# Minibinder mutations against an RNase H type-1 domain

The target is an RNase H type-1 domain-containing protein from Pleocyemata.

Target sequence: MRQHAFMAMAQVTEPDSVVYYTDGSADPDSGRTGAAAITRGAEVCERTPDHCSTLQTELVAILLALEHAQHRRERTVVLHTDSRTGLQALQQPYPSDNVGLVTAILGSLQSLAAQGRRVRLNWIPSHVGVRGNEAADAAASGPQVTRHVPPSLS

Starting minibinder: MLYRYLFLFQDKDNWIYVYAKESPKGELTEEEIQEVLEEFLKELKEEDPDLDPIIVKIIVHKMN

Folding the sequences together gives this model.
Amino acid sequence: MRQHAFMAMAQVTEPDSVVYYTDGSADPDSGRTGAAAITRGAEVCERTPDHCSTLQTELVAILLALEHAQHRRERTVVLHTDSRTGLQALQQPYPSDNVGLVTAILGSLQSLAAQGRRVRLNWIPSHVGVRGNEAADAAASGPQVTRHVPPSLS
Amino acid sequence: MLYRYLFLFQDKDNWIYVYAKESPKGELTEEEIQEVLEEFLKELKEEDPDLDPIIVKIIVHKMN
């Protein structure tokens, strides 16, 4: 019994996963905004149009991660964001703001799930010092063309 | 006529779990949707018995 339960758990535990950390940033003094999605061994950073709201930059970061994941082969996609409002926006039955971004994100989720990929989205607290999330935040607020991830968060 | 469904489940700890179902025979009936929901919930709880997920959104996309 214990032997069979152990084997069953091993079968459902996927070693084949990719984890993204996303964040957006805005500089209120300059109006510069940016978005980043970081995974092990890869990053995607994008400068967003000036004066994008915090929510808009966070949604762009989520979309960047999901679009990058389309080209990966891992069965499980995990995305961590510190944007509770971004995740709440995806759940609204009748979105009235950022409809284009929300629609694109939902479409990307549809595509991943239709491929048989398991997608997990998670909220994490800001300023926890998570390696990927801290790097994404720094990229969004720093020089807006950087593609490098700071080496360590803790 | 192909219909694609996206199901978003949420656990209390703000994890969102995404599942998709295709229906080449046309739109799912209300009973069929309920069966799909129960199947995905069972799969989630088998993966992690500590989860207490609820359905928070179902999105329907009609293809062609």

All structures and outcomes here are computational predictions about the interface, not measurements.

## The second strand and its surroundings

What does V18F do in the binder's second strand?

Prediction: It is harmful compared with the starting design, the first baseline. V18 rests against target L109 and V119 and forms a backbone hydrogen bond with V119. The mutant cannot be placed reliably, perhaps because a bulky ring pushes the paired strands apart.

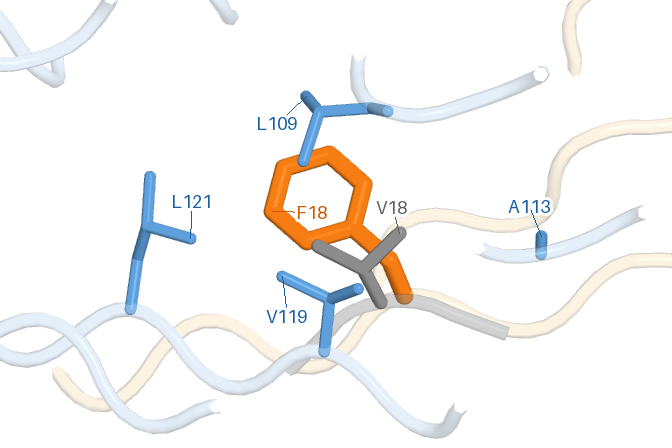
V18F beside target L109, A113, V119 and L121, with the old side chain gray, the new one orange and target residues blue. Throughout, dashed lines are the polar contacts of just the one model drawn; some don't hold up in repeat predictions, and the text doesn't count them.

How does A20D fare, farther along that strand?

Prediction: This mutation is harmless. Alanine touches target A113, and aspartate keeps that contact, reaches A114 and hydrogen bonds to Q110. The cost of drawing a charge out of water may cancel these gains. The baseline keeps A20.

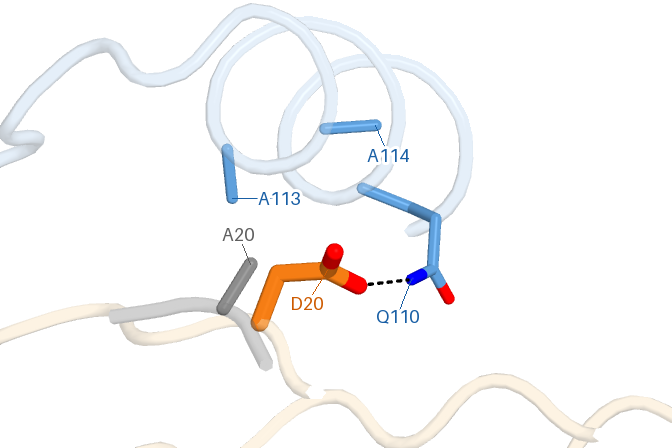
A20D with target Q110, A113 and A114.

What about Y5W, in the first strand?

Prediction: The larger ring is harmless, but it is not adopted. Tyrosine and tryptophan both only graze target Q110, so the extra surface seems to go unused. Binder W15 loses its hydrogen bond to target N122 without a clear cost.

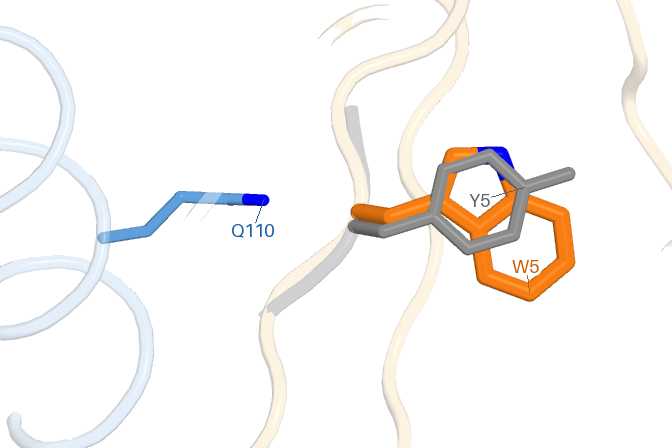
Y5W near target Q110.

What happens when Y5L is paired with E47D, in the binder's helix?

Prediction: The pair is harmful. Y5 has little contact to lose, whereas E47 forms salt bridges with target R118 and R120. The mutant has no dependable pose. The shorter aspartate may fall short of the arginines, or leucine may disturb the binder's fold.

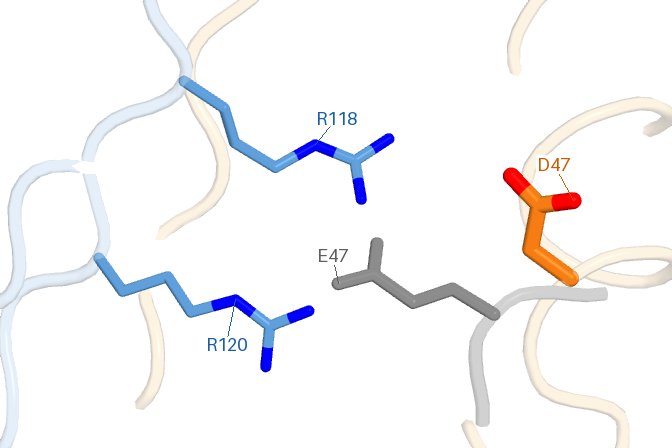
E47D with target R118 and R120.

How does the second strand respond to Y17G?

Prediction: Glycine is harmful here. Y17 lies against target R120, and without it the binder's placement becomes uncertain. Glycine removes a surface for the arginine to rest on and probably loosens the strand too.

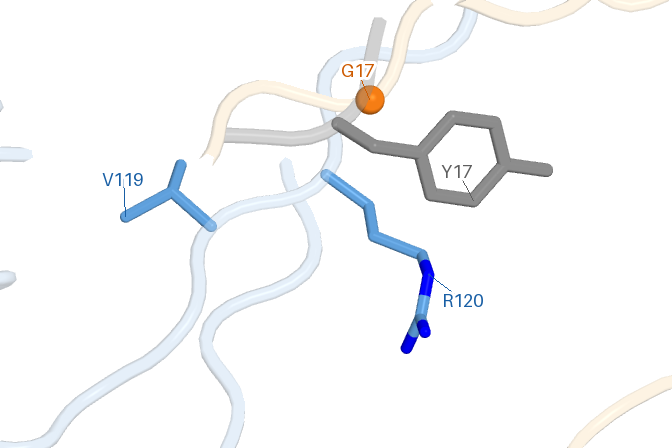
Y17G with target V119 and R120.

And to Y17E?

Prediction: Glutamate is harmful too. It could in principle pair with target R120, yet no convincing complex emerges. This suggests that the broad tyrosine ring suits the arginine better than an opposite charge does. The starting design remains the baseline.

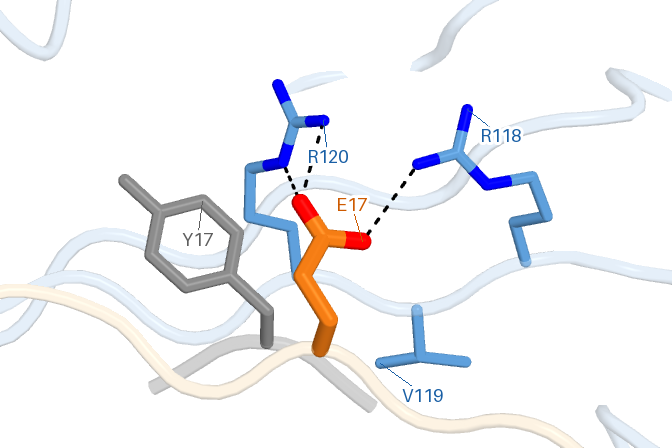
Y17E with target R118, V119 and R120.

## The outer strands, loop and sheet center

What comes of R4K in the first strand together with K57R in the third?

Prediction: Together they are helpful, and both enter the baseline. Binder K4 sits against target Q110, which R4 only brushed. R57 keeps the lysine's hydrogen bonds to the backbone of target L90 and Q92 and its contact with Q91, while lying closer against Q92. Binder E47 also nestles against target R118. Closer fit may explain the gain, but this mutant cannot divide the credit.

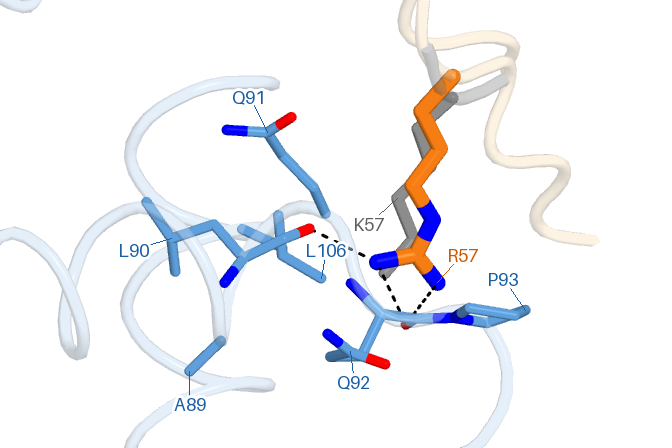
K57R with target L90, Q91, Q92 and P93.

How do D13L, in a loop, and W15Y, in the second strand, fare together?

Prediction: They are very harmful. D13 hardly meets target N122, but W15 spreads across target V78, H80, R120 and N122. The mutant finds no reliable pose. A smaller ring covering less of that patch is a plausible cause, although D13L may contribute.

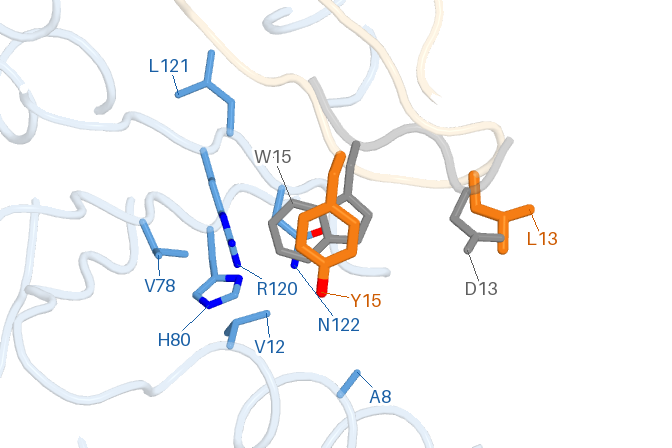
W15Y and D13L with target V78, H80, R120 and N122.

What is the effect of L8I, in the first strand, with Y17K?

Prediction: This combination is strongly harmful. In the baseline, L8 skims target L90 and Q91, and Y17 supports target R120. The mutant's position is unresolved. Lysine removes the ring, as the other Y17 mutations do, and may also repel the arginine. The part played by L8I is unknown.

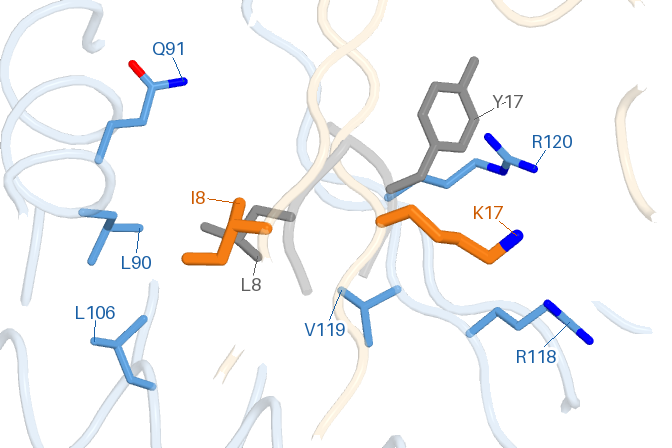
Y17K and L8I with target L90, Q91, R118 and R120.

What does K4N do in the first strand?

Prediction: Asparagine is harmful, so lysine stays. Both touch target Q110, and the contacts do not explain the difference. Lysine's longer, flexible chain may simply fit better.

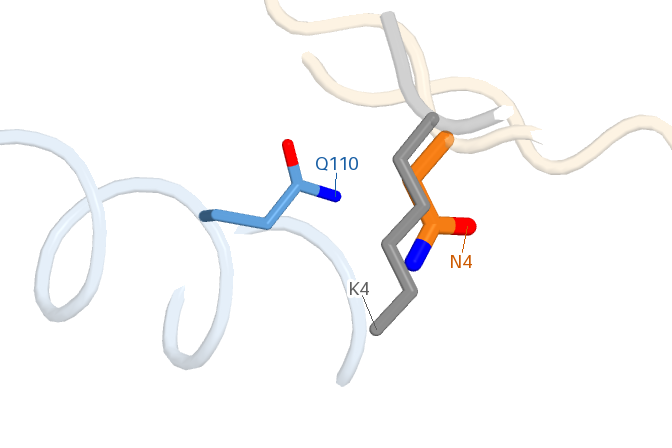
K4N with target Q110.

How does A20E fare in the second strand?

Prediction: The mutation is harmful. Alanine fits against target A113, while glutamate leaves the pose in doubt. Since aspartate is tolerated here, the extra length is a likelier problem than charge alone.

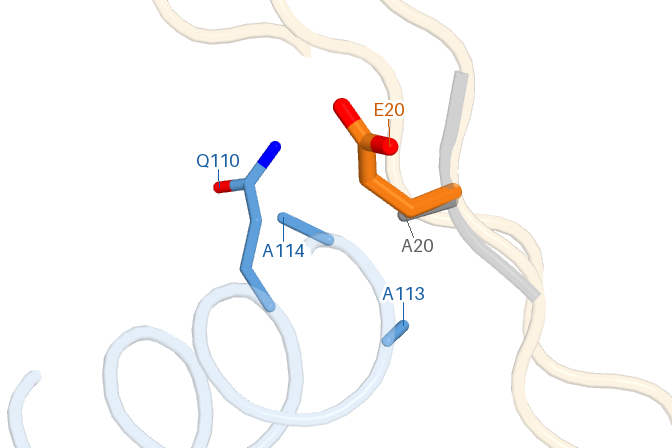
A20E with target Q110, A113 and A114.

What happens with D13Y in the loop?

Prediction: Tyrosine is helpful and joins the baseline. Where aspartate only grazed target N122, the ring settles against target H4. Its size probably lets the loop reach a surface that aspartate misses.

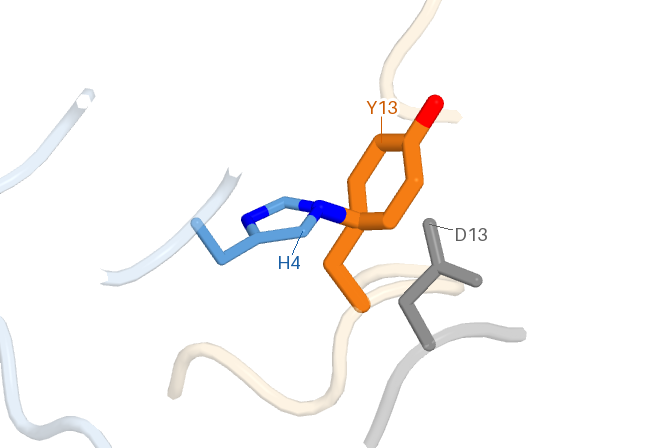
D13Y with target H4.

## The third strand, tail and contacts across the sheet

What does V56T do in the third strand?

Prediction: It is very helpful, and this mutant becomes the baseline. Valine touches target Q91, but the similarly shaped, more polar threonine has no lasting target contact, and the binder shifts. Binder Q10 now hydrogen bonds to Q91, and binder I16 rests against it.

Binder E47 trades its salt bridge with target R120 for one with R75. Hydrogen bonds from binder W15 to target N122 and from binder R57 to the target L90 backbone disappear. The benefit appears to come from the new pose as a whole.

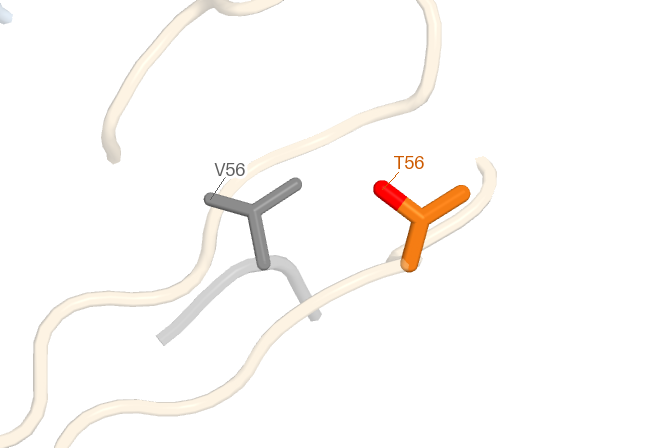
V56T, with the old binder laid onto the new pose and no target residue close enough to be drawn.

How does Y5H fare alongside I16W, in the second strand?

Prediction: The two together are harmful. Histidine, like tyrosine, only skims target Q110. W16 retains the backbone hydrogen bond with target L121 and contact with Q91 and L121, but loses isoleucine's contact with L87.

Binder R57 replaces Q10 as the hydrogen-bond partner of target Q91, and binder E47 no longer lies snugly against target R118. Tryptophan may be too bulky, though neither mutation is tested alone.

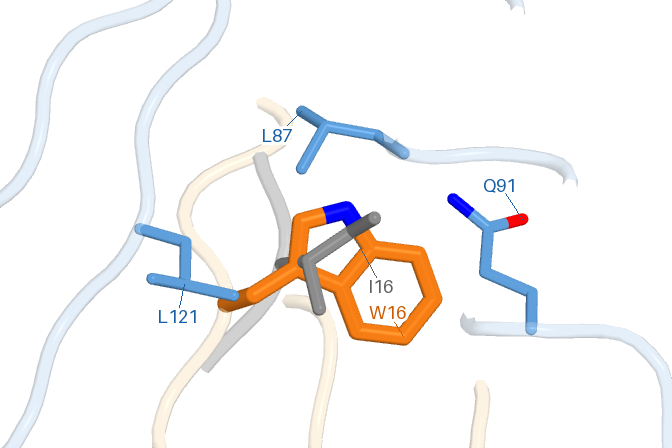
I16W with target L87, Q91 and L121.

What about I16D by itself?

Prediction: Aspartate is severely harmful. I16 fills the space among target L87, Q91 and L121, and the mutant has no trustworthy placement. Burying a charge between leucines is likely costly, and aspartate is also a poor strand former.

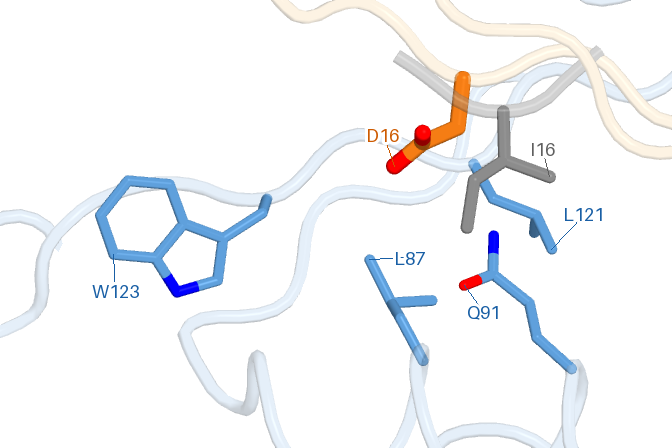
I16D with target L87, Q91, L121 and W123.

What follows from K4E in the first strand?

Prediction: Reversing the charge is very harmful. Glutamate still touches target Q110, but the pose moves. The links from binder Q10, W15 and E47 to target Q91, L121 and R75, respectively, are lost.

In exchange, binder E47 pairs with target R120, and binder T56 and R57 hydrogen bond to target Q91 and the L90 backbone. These new bonds apparently do not compensate for the shift.

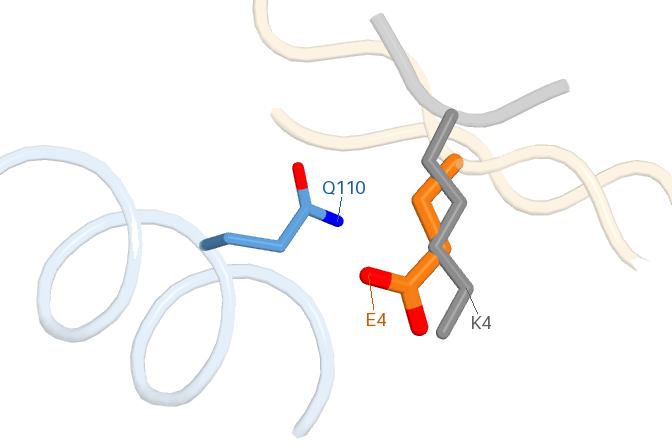
K4E with target Q110.

How does M63N, in the binder's tail, fare?

Prediction: It is highly harmful. Methionine lies across target L106 and Q110, whereas asparagine holds no steady contact. The binder shifts, breaking the Q10 bond to target Q91, and E47 leaves target R75 and loosens against R118.

Binder E47 gains a salt bridge with target R120, and binder R57 and I59 meet target Q91 and L106, respectively. Methionine's long nonpolar chain probably anchors the baseline pose.

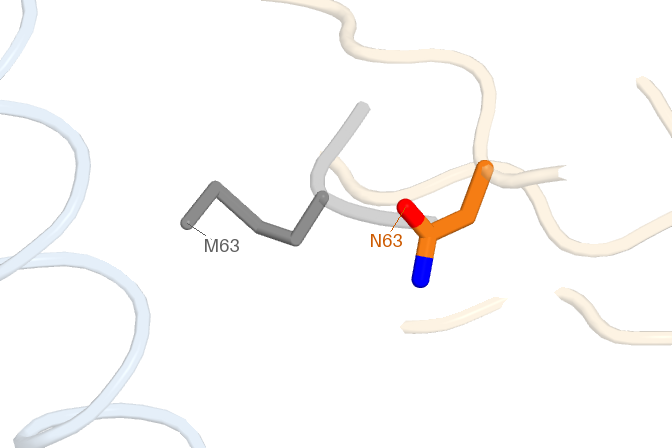
M63N, with the old binder laid onto the new pose and no target residue close enough to be drawn.

What does K4R, which restores the starting residue, do?

Prediction: In this baseline, arginine is very harmful. It still meets target Q110, but the pose changes and the same links to target Q91, L121 and R75 are lost as with K4E. Binder R57 and I59 pick up target Q91 and L106. Positive charge is evidently not enough, and lysine's slimmer shape may matter, though the Q110 contact alone does not show why.

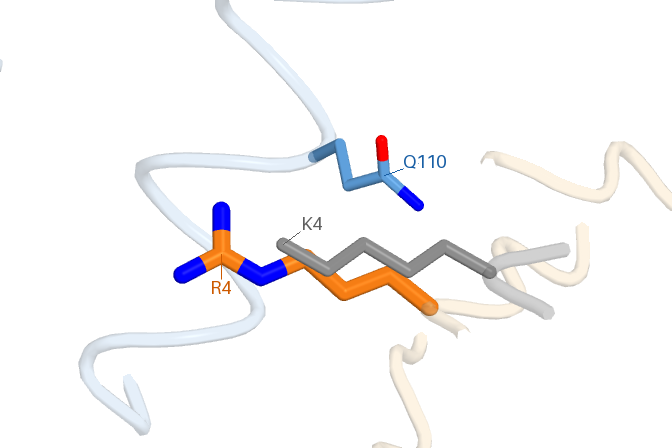
K4R with target Q110.

## The whole interface

The best design carries R4K, D13Y, V56T and K57R. It is predicted to be far better than the start, with a confidently modelled interface.

Final minibinder: MLYKYLFLFQDKYNWIYVYAKESPKGELTEEEIQEVLEEFLKELKEEDPDLDPIITRIIVHKMN

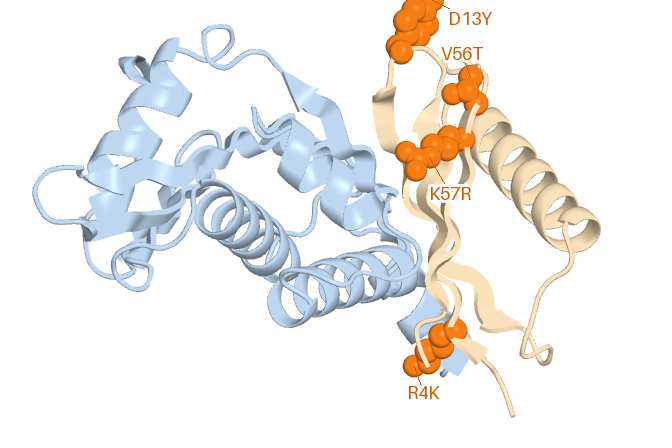
The final complex, with the target pale blue, the binder pale orange and side chains that differ from the start as orange spheres.

The predictions favor a binder strand whose I16 and V18 pair with the backbone of target L121 and V119. Both positions seem to need compact, nonpolar side chains. Around them, binder W15 covers the target patch at V78, H80 and N122, Y17 offers a ring to target R120, and a short residue at 20 fits beside target A113.

Nonpolar binder L6 and M63 cover the target helix around L106 and Q110, with lysine the preferred residue at binder position 4. Binder L8 and I59 rest by target Q91, while Q10 hydrogen bonds to it and H61 bonds to the target L90 backbone. Acidic binder E47 and D48 meet target R75, R118 and R120. Tyrosine at binder position 13 and threonine at 56 are also favored, the latter apparently through the pose.

The predictions argue against a bulky ring at binder position 18, a negative charge at 16, losing the ring at 17, glutamate at 20 and a short polar residue at 63. They also disfavor mutations that gain individual bonds while displacing the pose that links binder Q10 to target Q91 and binder E47 to target R75.